# Designing a minibinder for a DUF4258 protein

The target is a DUF4258 domain-containing protein from Nitrospirota.

Target sequence: MEIDAIRTSISKGNFFVTDHALTEGFKDGISVADILHVIQTRKIIDQYPDRKWYLIYGHSADTTPVHVVVDFSAGRSVDIVTTYVPQQDQWIKSQIRKKESARQQGLS

Starting binder: MEISEEEREEAERLYREFQALMFKAKRPETALSINALLNLFYALLNGKSPEFFRRRARKHYRYLRKNEPEAYEIFRRFAEIFGVDLD

Predicted structure:
Amino acid sequence: MEIDAIRTSISKGNFFVTDHALTEGFKDGISVADILHVIQTRKIIDQYPDRKWYLIYGHSADTTPVHVVVDFSAGRSVDIVTTYVPQQDQWIKSQIRKKESARQQGLS
Amino acid sequence: MEISEEEREEAERLYREFQALMFKAKRPETALSINALLNLFYALLNGKSPEFFRRRARKHYRYLRKNEPEAYEIFRRFAEIFGVDLD
Repeated sequence: MEIDAIRTSISKGNFFVTDHALTEGFKDGISVADILHVIQTRKIIDQYPDRKWYLIYGHSADTTPVHVVVDFSAGRSVDIVTTYVPQQDQWIKSQIRKKESARQQGLS
Repeated sequence: MEISEEEREEAERLYREFQALMFKAKRPETALSINALLNLFYALLNGKSPEFFRRRARKHYRYLRKNEPEAYEIFRRFAEIFGVDLD
């Protein structure tokens, strides 16, 4: 499964975090530890087949819902592209993308 | 540059320790500085050209030397294995 390959890359230290993801994470109270814990313990809830991008849903240590977007296009390393708190105007139960939000999520 | 198997094992241990400090970072400047230096660590460990990352690394190791001595010491030991000039 793709998540197993992603977790293997993470455990080997073959991952990178964008400055954007770090900056936005700190603004939202999402630590790097939260990001990695979500990847290691939670399931992929959406994926973009043409670009090998995966959305993983979990919670921060203080129980805030968290989305982590990873890019696994390289196949040997994981790029953590962004992280954010899913907003209710864009997501149902933090997991189901509302139709218009798919064009507006930090994928553009 | 060739390093011994023992030096490589130590460098890989230092890499993981350095990443672990990013998990514990309380300030964004610390996390960003560790992240930038991890790119240099990765390039060196995988025999890739470090030049792009070395140029970007100067402000970050100086920040860590001043503000985060634990992280700085790990980076210093790693740089020593690969013969990387910190200045």

Every structure and effect described here is a computed prediction, not a measurement.

## Variant 1

Q: With the starting binder as the reference, do the swaps p.Ala31Met and p.Leu32Phe help it attach?

A: No, it is predicted to attach far less well. In binder helix 2, Ala31 meets target Phe26, and Leu32 meets target Asp19 and Leu22. The larger replacements may crowd this patch, but the variant has no reliable pose to inspect.

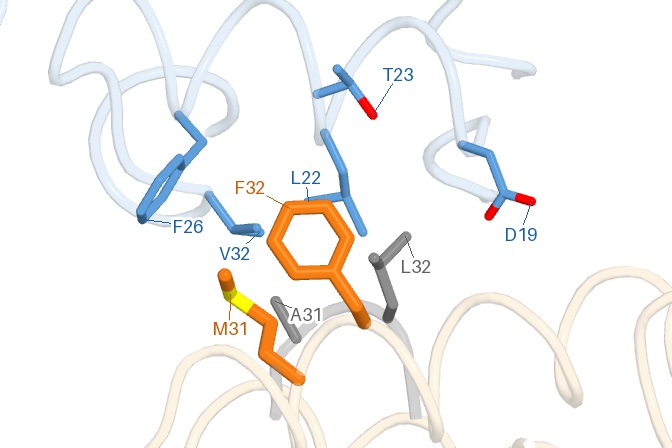
Binder p.Ala31Met and p.Leu32Phe near target Asp19, Leu22 and Phe26, with old side chains gray, new ones orange and target residues blue. Here and below, any dashes link polar atoms that lie close in one sampled model; some don't hold up in repeat predictions, and the text doesn't count them.

## Variant 2

Q: Would p.Pro28Lys and p.Asn35Ala tighten or loosen the grip?

A: Loosen it sharply, the prediction says, leaving no dependable pose. Binder Pro28 rests on target Phe26, while Asn35, also in helix 2, hydrogen-bonds to the target's Val17 backbone. Alanine cannot make that side-chain bond, and charged lysine may suit the nonpolar patch poorly.

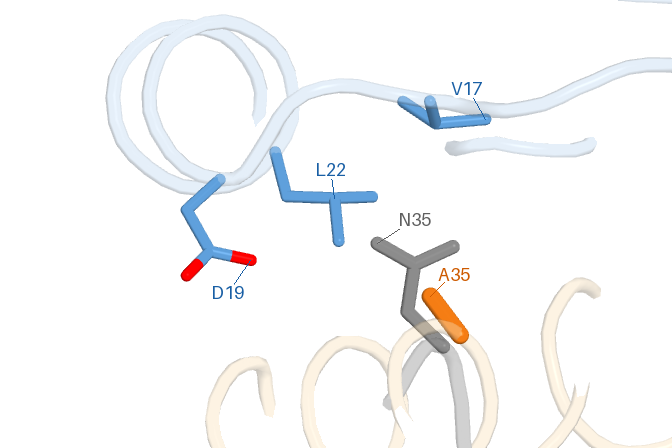
Binder p.Asn35Ala, overlaid on the reference pose, near target Val17, Asp19 and Leu22.

## Variant 3

Q: Any binding benefit from p.Asn35Phe and p.Tyr42Phe?

A: None; they are a large predicted liability, and the pose becomes uncertain. Binder position 42 keeps a ring that could still meet target Phe16, so losing Asn35's hydrogen-bonding amide is the likelier cause.

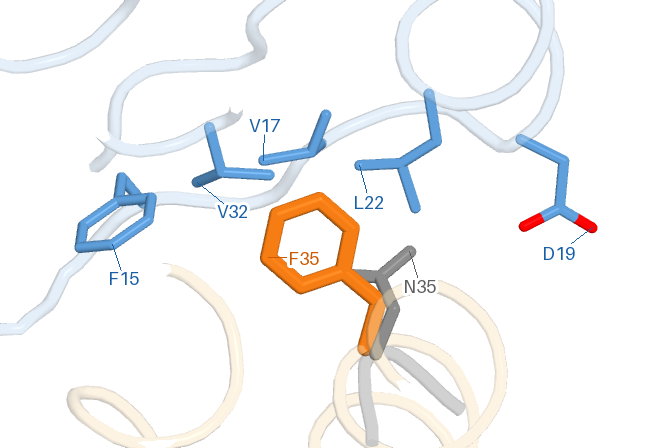
Binder p.Asn35Phe, overlaid on the reference pose, near target Val17, Asp19 and Leu22.

## Variant 4

Q: What do p.Met22Phe and p.Pro28Leu do to affinity?

A: They raise predicted affinity. In binder helix 1, Met22 only grazes target Val17 and Val32, whereas phenylalanine presses against both and target Leu22. Binder Leu28 keeps proline's contact with target Phe26 and adds Leu22 and Thr23. Fuller hydrophobic packing plausibly outweighs binder Gln19's lost hydrogen bond to target Gly13. This variant becomes the reference.

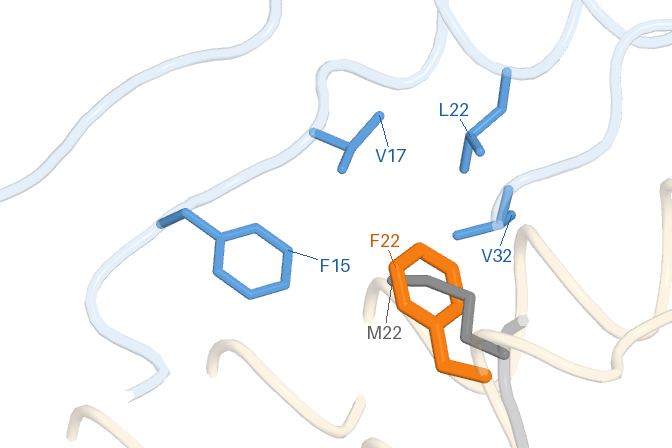
Binder p.Met22Phe near target Val17, Leu22 and Val32.

## Variant 5

Q: If p.Tyr42Ser and p.Phe52Tyr were made, would binding suffer?

A: No, it is expected to hold steady. Binder Ser42 merely brushes target Phe16, where tyrosine packed, so that contact seems dispensable. Binder position 52, in helix 3, has no lasting target contact either way. The reference stays.

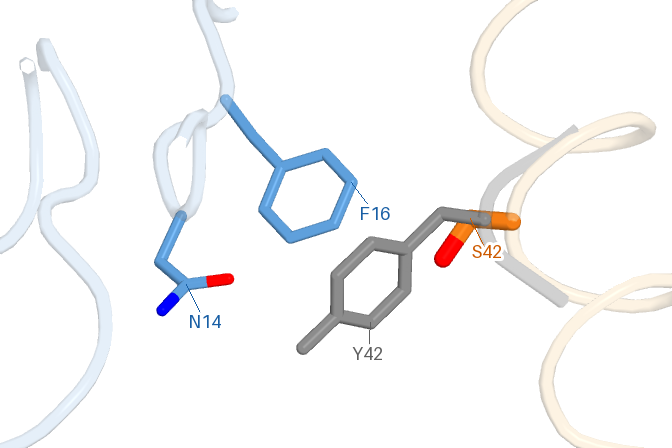
Binder p.Tyr42Ser near target Asn14 and Phe16.

## Variant 6

Q: Does the variant with p.Phe23Val and p.Arg62Glu hold on more tightly?

A: Seemingly yes, by a large predicted margin. In binder helix 1, Val23 keeps target Val32 and Leu36, trading Phe15 for Ala33. Binder Gln19 regains its hydrogen bond to the target's Gly13 backbone as binder Tyr15 loses its own. Compact valine may let the helix settle better. Binder position 62 makes no steady contact, though its charge reversal could contribute. This variant becomes the reference.

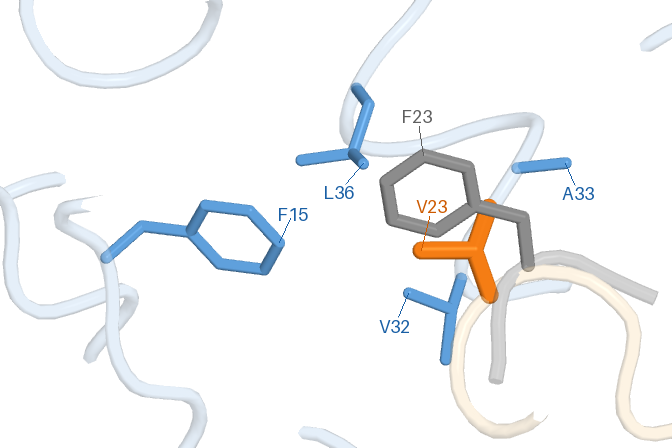
Binder p.Phe23Val near target Phe15, Val32, Ala33 and Leu36.

## Variant 7

Q: After p.Phe22Leu and p.Asn35Tyr, does the binder attach better?

A: No, far less well in the prediction. At binder position 22, leucine keeps only target Leu22. Binder Tyr35 lies along target Val17, Thr18, Asp19 and Leu22 but forfeits asparagine's hydrogen bonds to Val17 and Asp19. Broader contact apparently does not offset these losses.

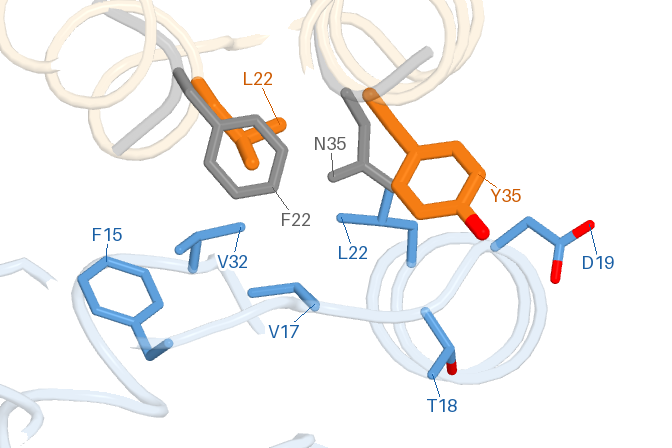
Binder p.Phe22Leu and p.Asn35Tyr near target Val17, Asp19, Leu22 and Val32.

## Variant 8

Q: Would p.Gln19Gly and p.Val23Ile tighten or loosen the grip?

A: Loosen it, as modelled. Binder Gly19, in helix 1, loses glutamine's hydrogen bond to target Gly13 and its packing against Gly13 and Phe15, while Ile23 loses target Val32. Either could matter, and binder Tyr15's renewed bond to target Gly13 does not compensate.

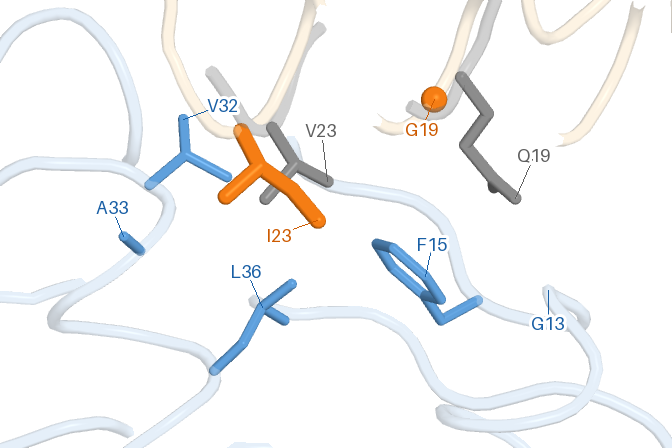
Binder p.Gln19Gly and p.Val23Ile near target Gly13, Phe15, Val32 and Leu36.

## Variant 9

Q: Any binding benefit from p.Tyr42Ser and p.Asp85Ser?

A: No predicted benefit, no harm. Binder Ser42 still touches target Phe16, again suggesting that a ring is optional here. Binder loop position 85 has no steady target contact before or after. The reference stays.

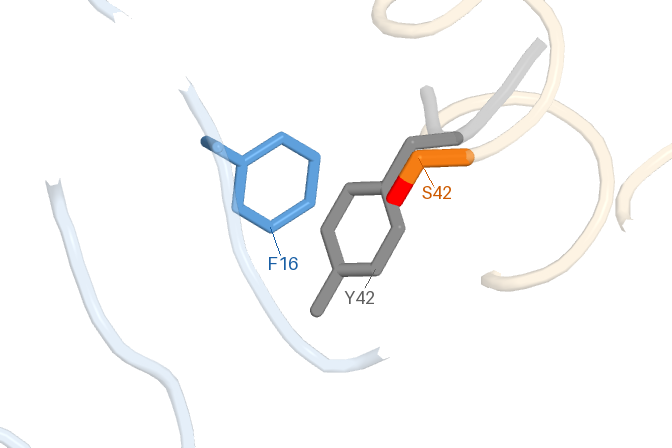
Binder p.Tyr42Ser beside target Phe16.

## Variant 10

Q: What do p.Phe22Tyr and p.Leu28Pro do to affinity?

A: They lower predicted affinity greatly. Binder Pro28 keeps target Phe26 but gives up Leu22 and Thr23. Binder Tyr22 retains phenylalanine's partners, though its hydroxyl may sit badly among nonpolar side chains. Either swap could be responsible.

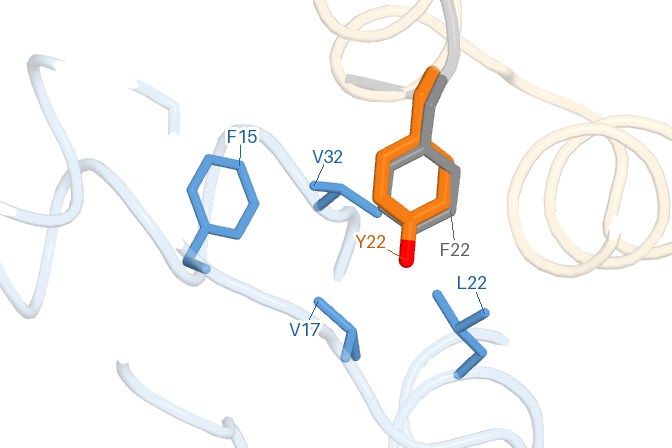
Binder p.Phe22Tyr near target Val17, Leu22 and Val32.

## Variant 11

Q: If p.Arg27Ile and p.Asn35Val were made, would binding suffer?

A: Yes, predicted binding would suffer badly. Binder loop position 27 only skims target Phe26 either way. Binder Val35 still meets target Leu22 but cannot hydrogen-bond to Val17 or Asp19, which is the likelier explanation.

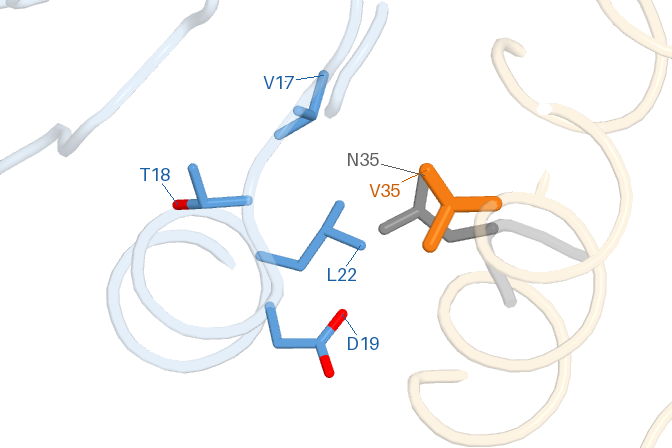
Binder p.Asn35Val near target Val17, Asp19 and Leu22.

## Variant 12

Q: Does the variant with p.Ala25Trp and p.Asn39Leu hold on more tightly?

A: Seemingly not; its predicted grip loosens greatly. In the binder's loop, Trp25 loses alanine's faint contact with target Phe26. In helix 2, Leu39 grazes target Phe16 just as asparagine does. Binder Leu28 slips off target Thr23, but these small changes hardly explain so large a drop.

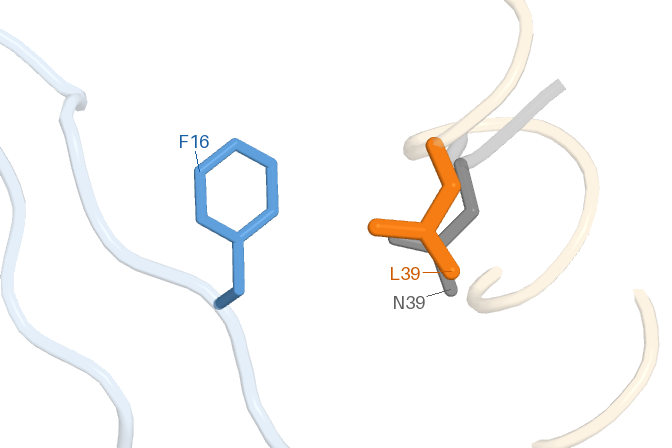
Binder p.Asn39Leu beside target Phe16.

## Variant 13

Q: After p.Phe22Trp and p.Arg27Gln, does the binder attach better?

A: No, it is modelled to attach far less well. Binder Trp22 trades target Leu22 for Phe15, while Gln27 still skims target Phe26. Binder Gln19 loses target Gly13, and Val23 loses target Leu36. Despite gains at binder Tyr15 and Asn39, the larger ring may be displacing helix 1.

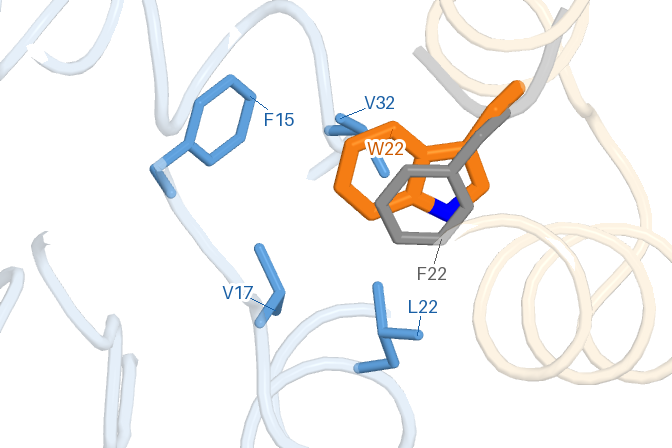
Binder p.Phe22Trp near target Phe15, Val17, Leu22 and Val32.

## Variant 14

Q: Would p.Arg16Ile and p.Phe22Leu tighten or loosen the grip?

A: Neither, the prediction suggests, so the reference stays. In binder helix 1, Ile16 loses arginine's hydrogen bond to target Asn14, and leucine at 22 loses target Val17 and Val32. Binder Gln19 gains a bond to the target's Phe15 backbone, perhaps compensating. Tolerance of leucine here points to p.Asn35Tyr as variant 7's main problem.

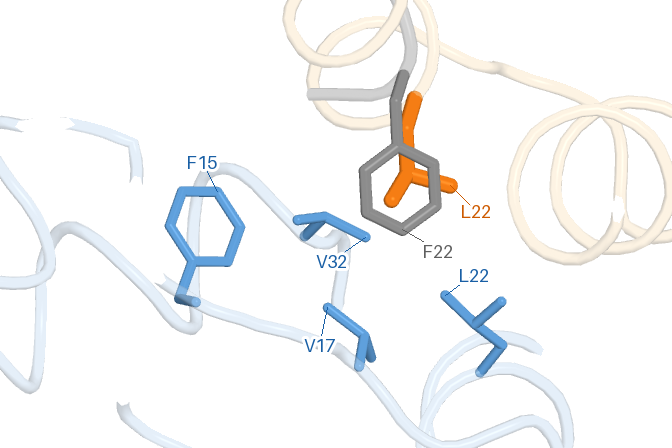
Binder p.Phe22Leu near target Val17, Leu22 and Val32.

## Variant 15

Q: Any binding benefit from p.Leu28Ala and p.Ala31Asn?

A: None; the pair is a large predicted liability. Both binder positions keep target Phe26 but lose Leu22, and position 28 also loses Thr23. Alanine is probably too short, and asparagine may be too polar for this patch.

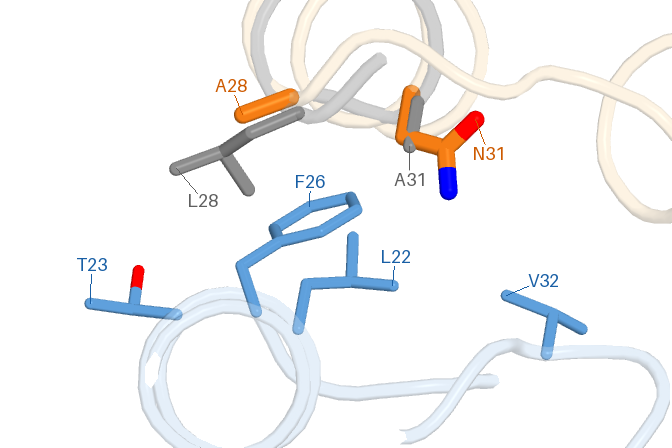
Binder p.Leu28Ala and p.Ala31Asn near target Leu22, Thr23 and Phe26.

## Variant 16

Q: What do p.Val23Phe and p.Asn39Val do to affinity?

A: They lower predicted affinity steeply, although binder Val39 packs more closely against target Phe16. Binder Phe23 loses target Ala33, and Gln19 comes off target Phe15. Together with variant 6, this suggests that position 23 prefers a compact side chain.

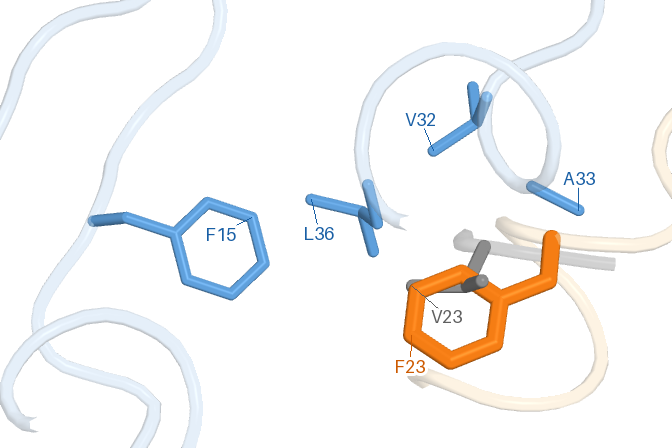
Binder p.Val23Phe near target Phe15, Val32, Ala33 and Leu36.

## Variant 17

Q: If p.Gln19Pro and p.Asn35Asp were made, would binding suffer?

A: Yes, predicted binding would suffer heavily, with no trustworthy pose. Proline cannot make binder Gln19's bond to target Gly13 and may kink helix 1. Binder Asp35 lacks asparagine's hydrogen-bond donor and could repel target Asp19.

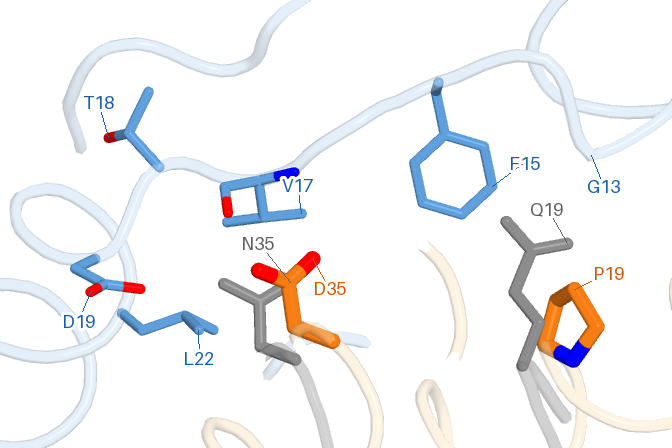
Binder p.Gln19Pro and p.Asn35Asp near target Gly13, Val17 and Asp19.

## What this target wants

Variant 6 is the best design overall, with a confidently modelled interface and far better predicted binding than the start. It carries p.Met22Phe, p.Phe23Val, p.Pro28Leu and p.Arg62Glu.

Final binder: MEISEEEREEAERLYREFQALFVKAKRLETALSINALLNLFYALLNGKSPEFFRRRARKHYEYLRKNEPEAYEIFRRFAEIFGVDLD

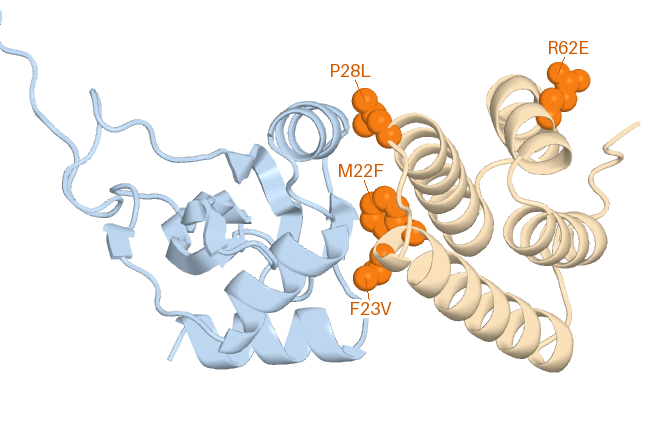
The final complex, with the target pale blue, the binder pale orange and side chains that differ from the start as orange spheres.

The predictions favor hydrophobic side chains of the right size, flanked by hydrogen bonds to the target's backbone. Because swaps came in pairs, each preference is an inference.

In binder helix 1, they favor Phe22 against target Val17, Leu22 and Val32, though leucine can be tolerated. Compact Val23 suits target Val32, Ala33 and Leu36, and Gln19 supplies a bond to the target's Gly13 backbone.

In binder helix 2, they favor Leu28, small Ala31 and Leu32 around target Leu22 and Phe26. Asn35 bonds to the target's Val17 backbone and Asp19, and every variant replacing it fares far worse. Binder positions 16 and 42 appear more forgiving.

The predictions argue against replacing binder Asn35, putting glycine or proline at 19, using tyrosine or tryptophan at 22, enlarging 23, 31 or 32, and shortening 28.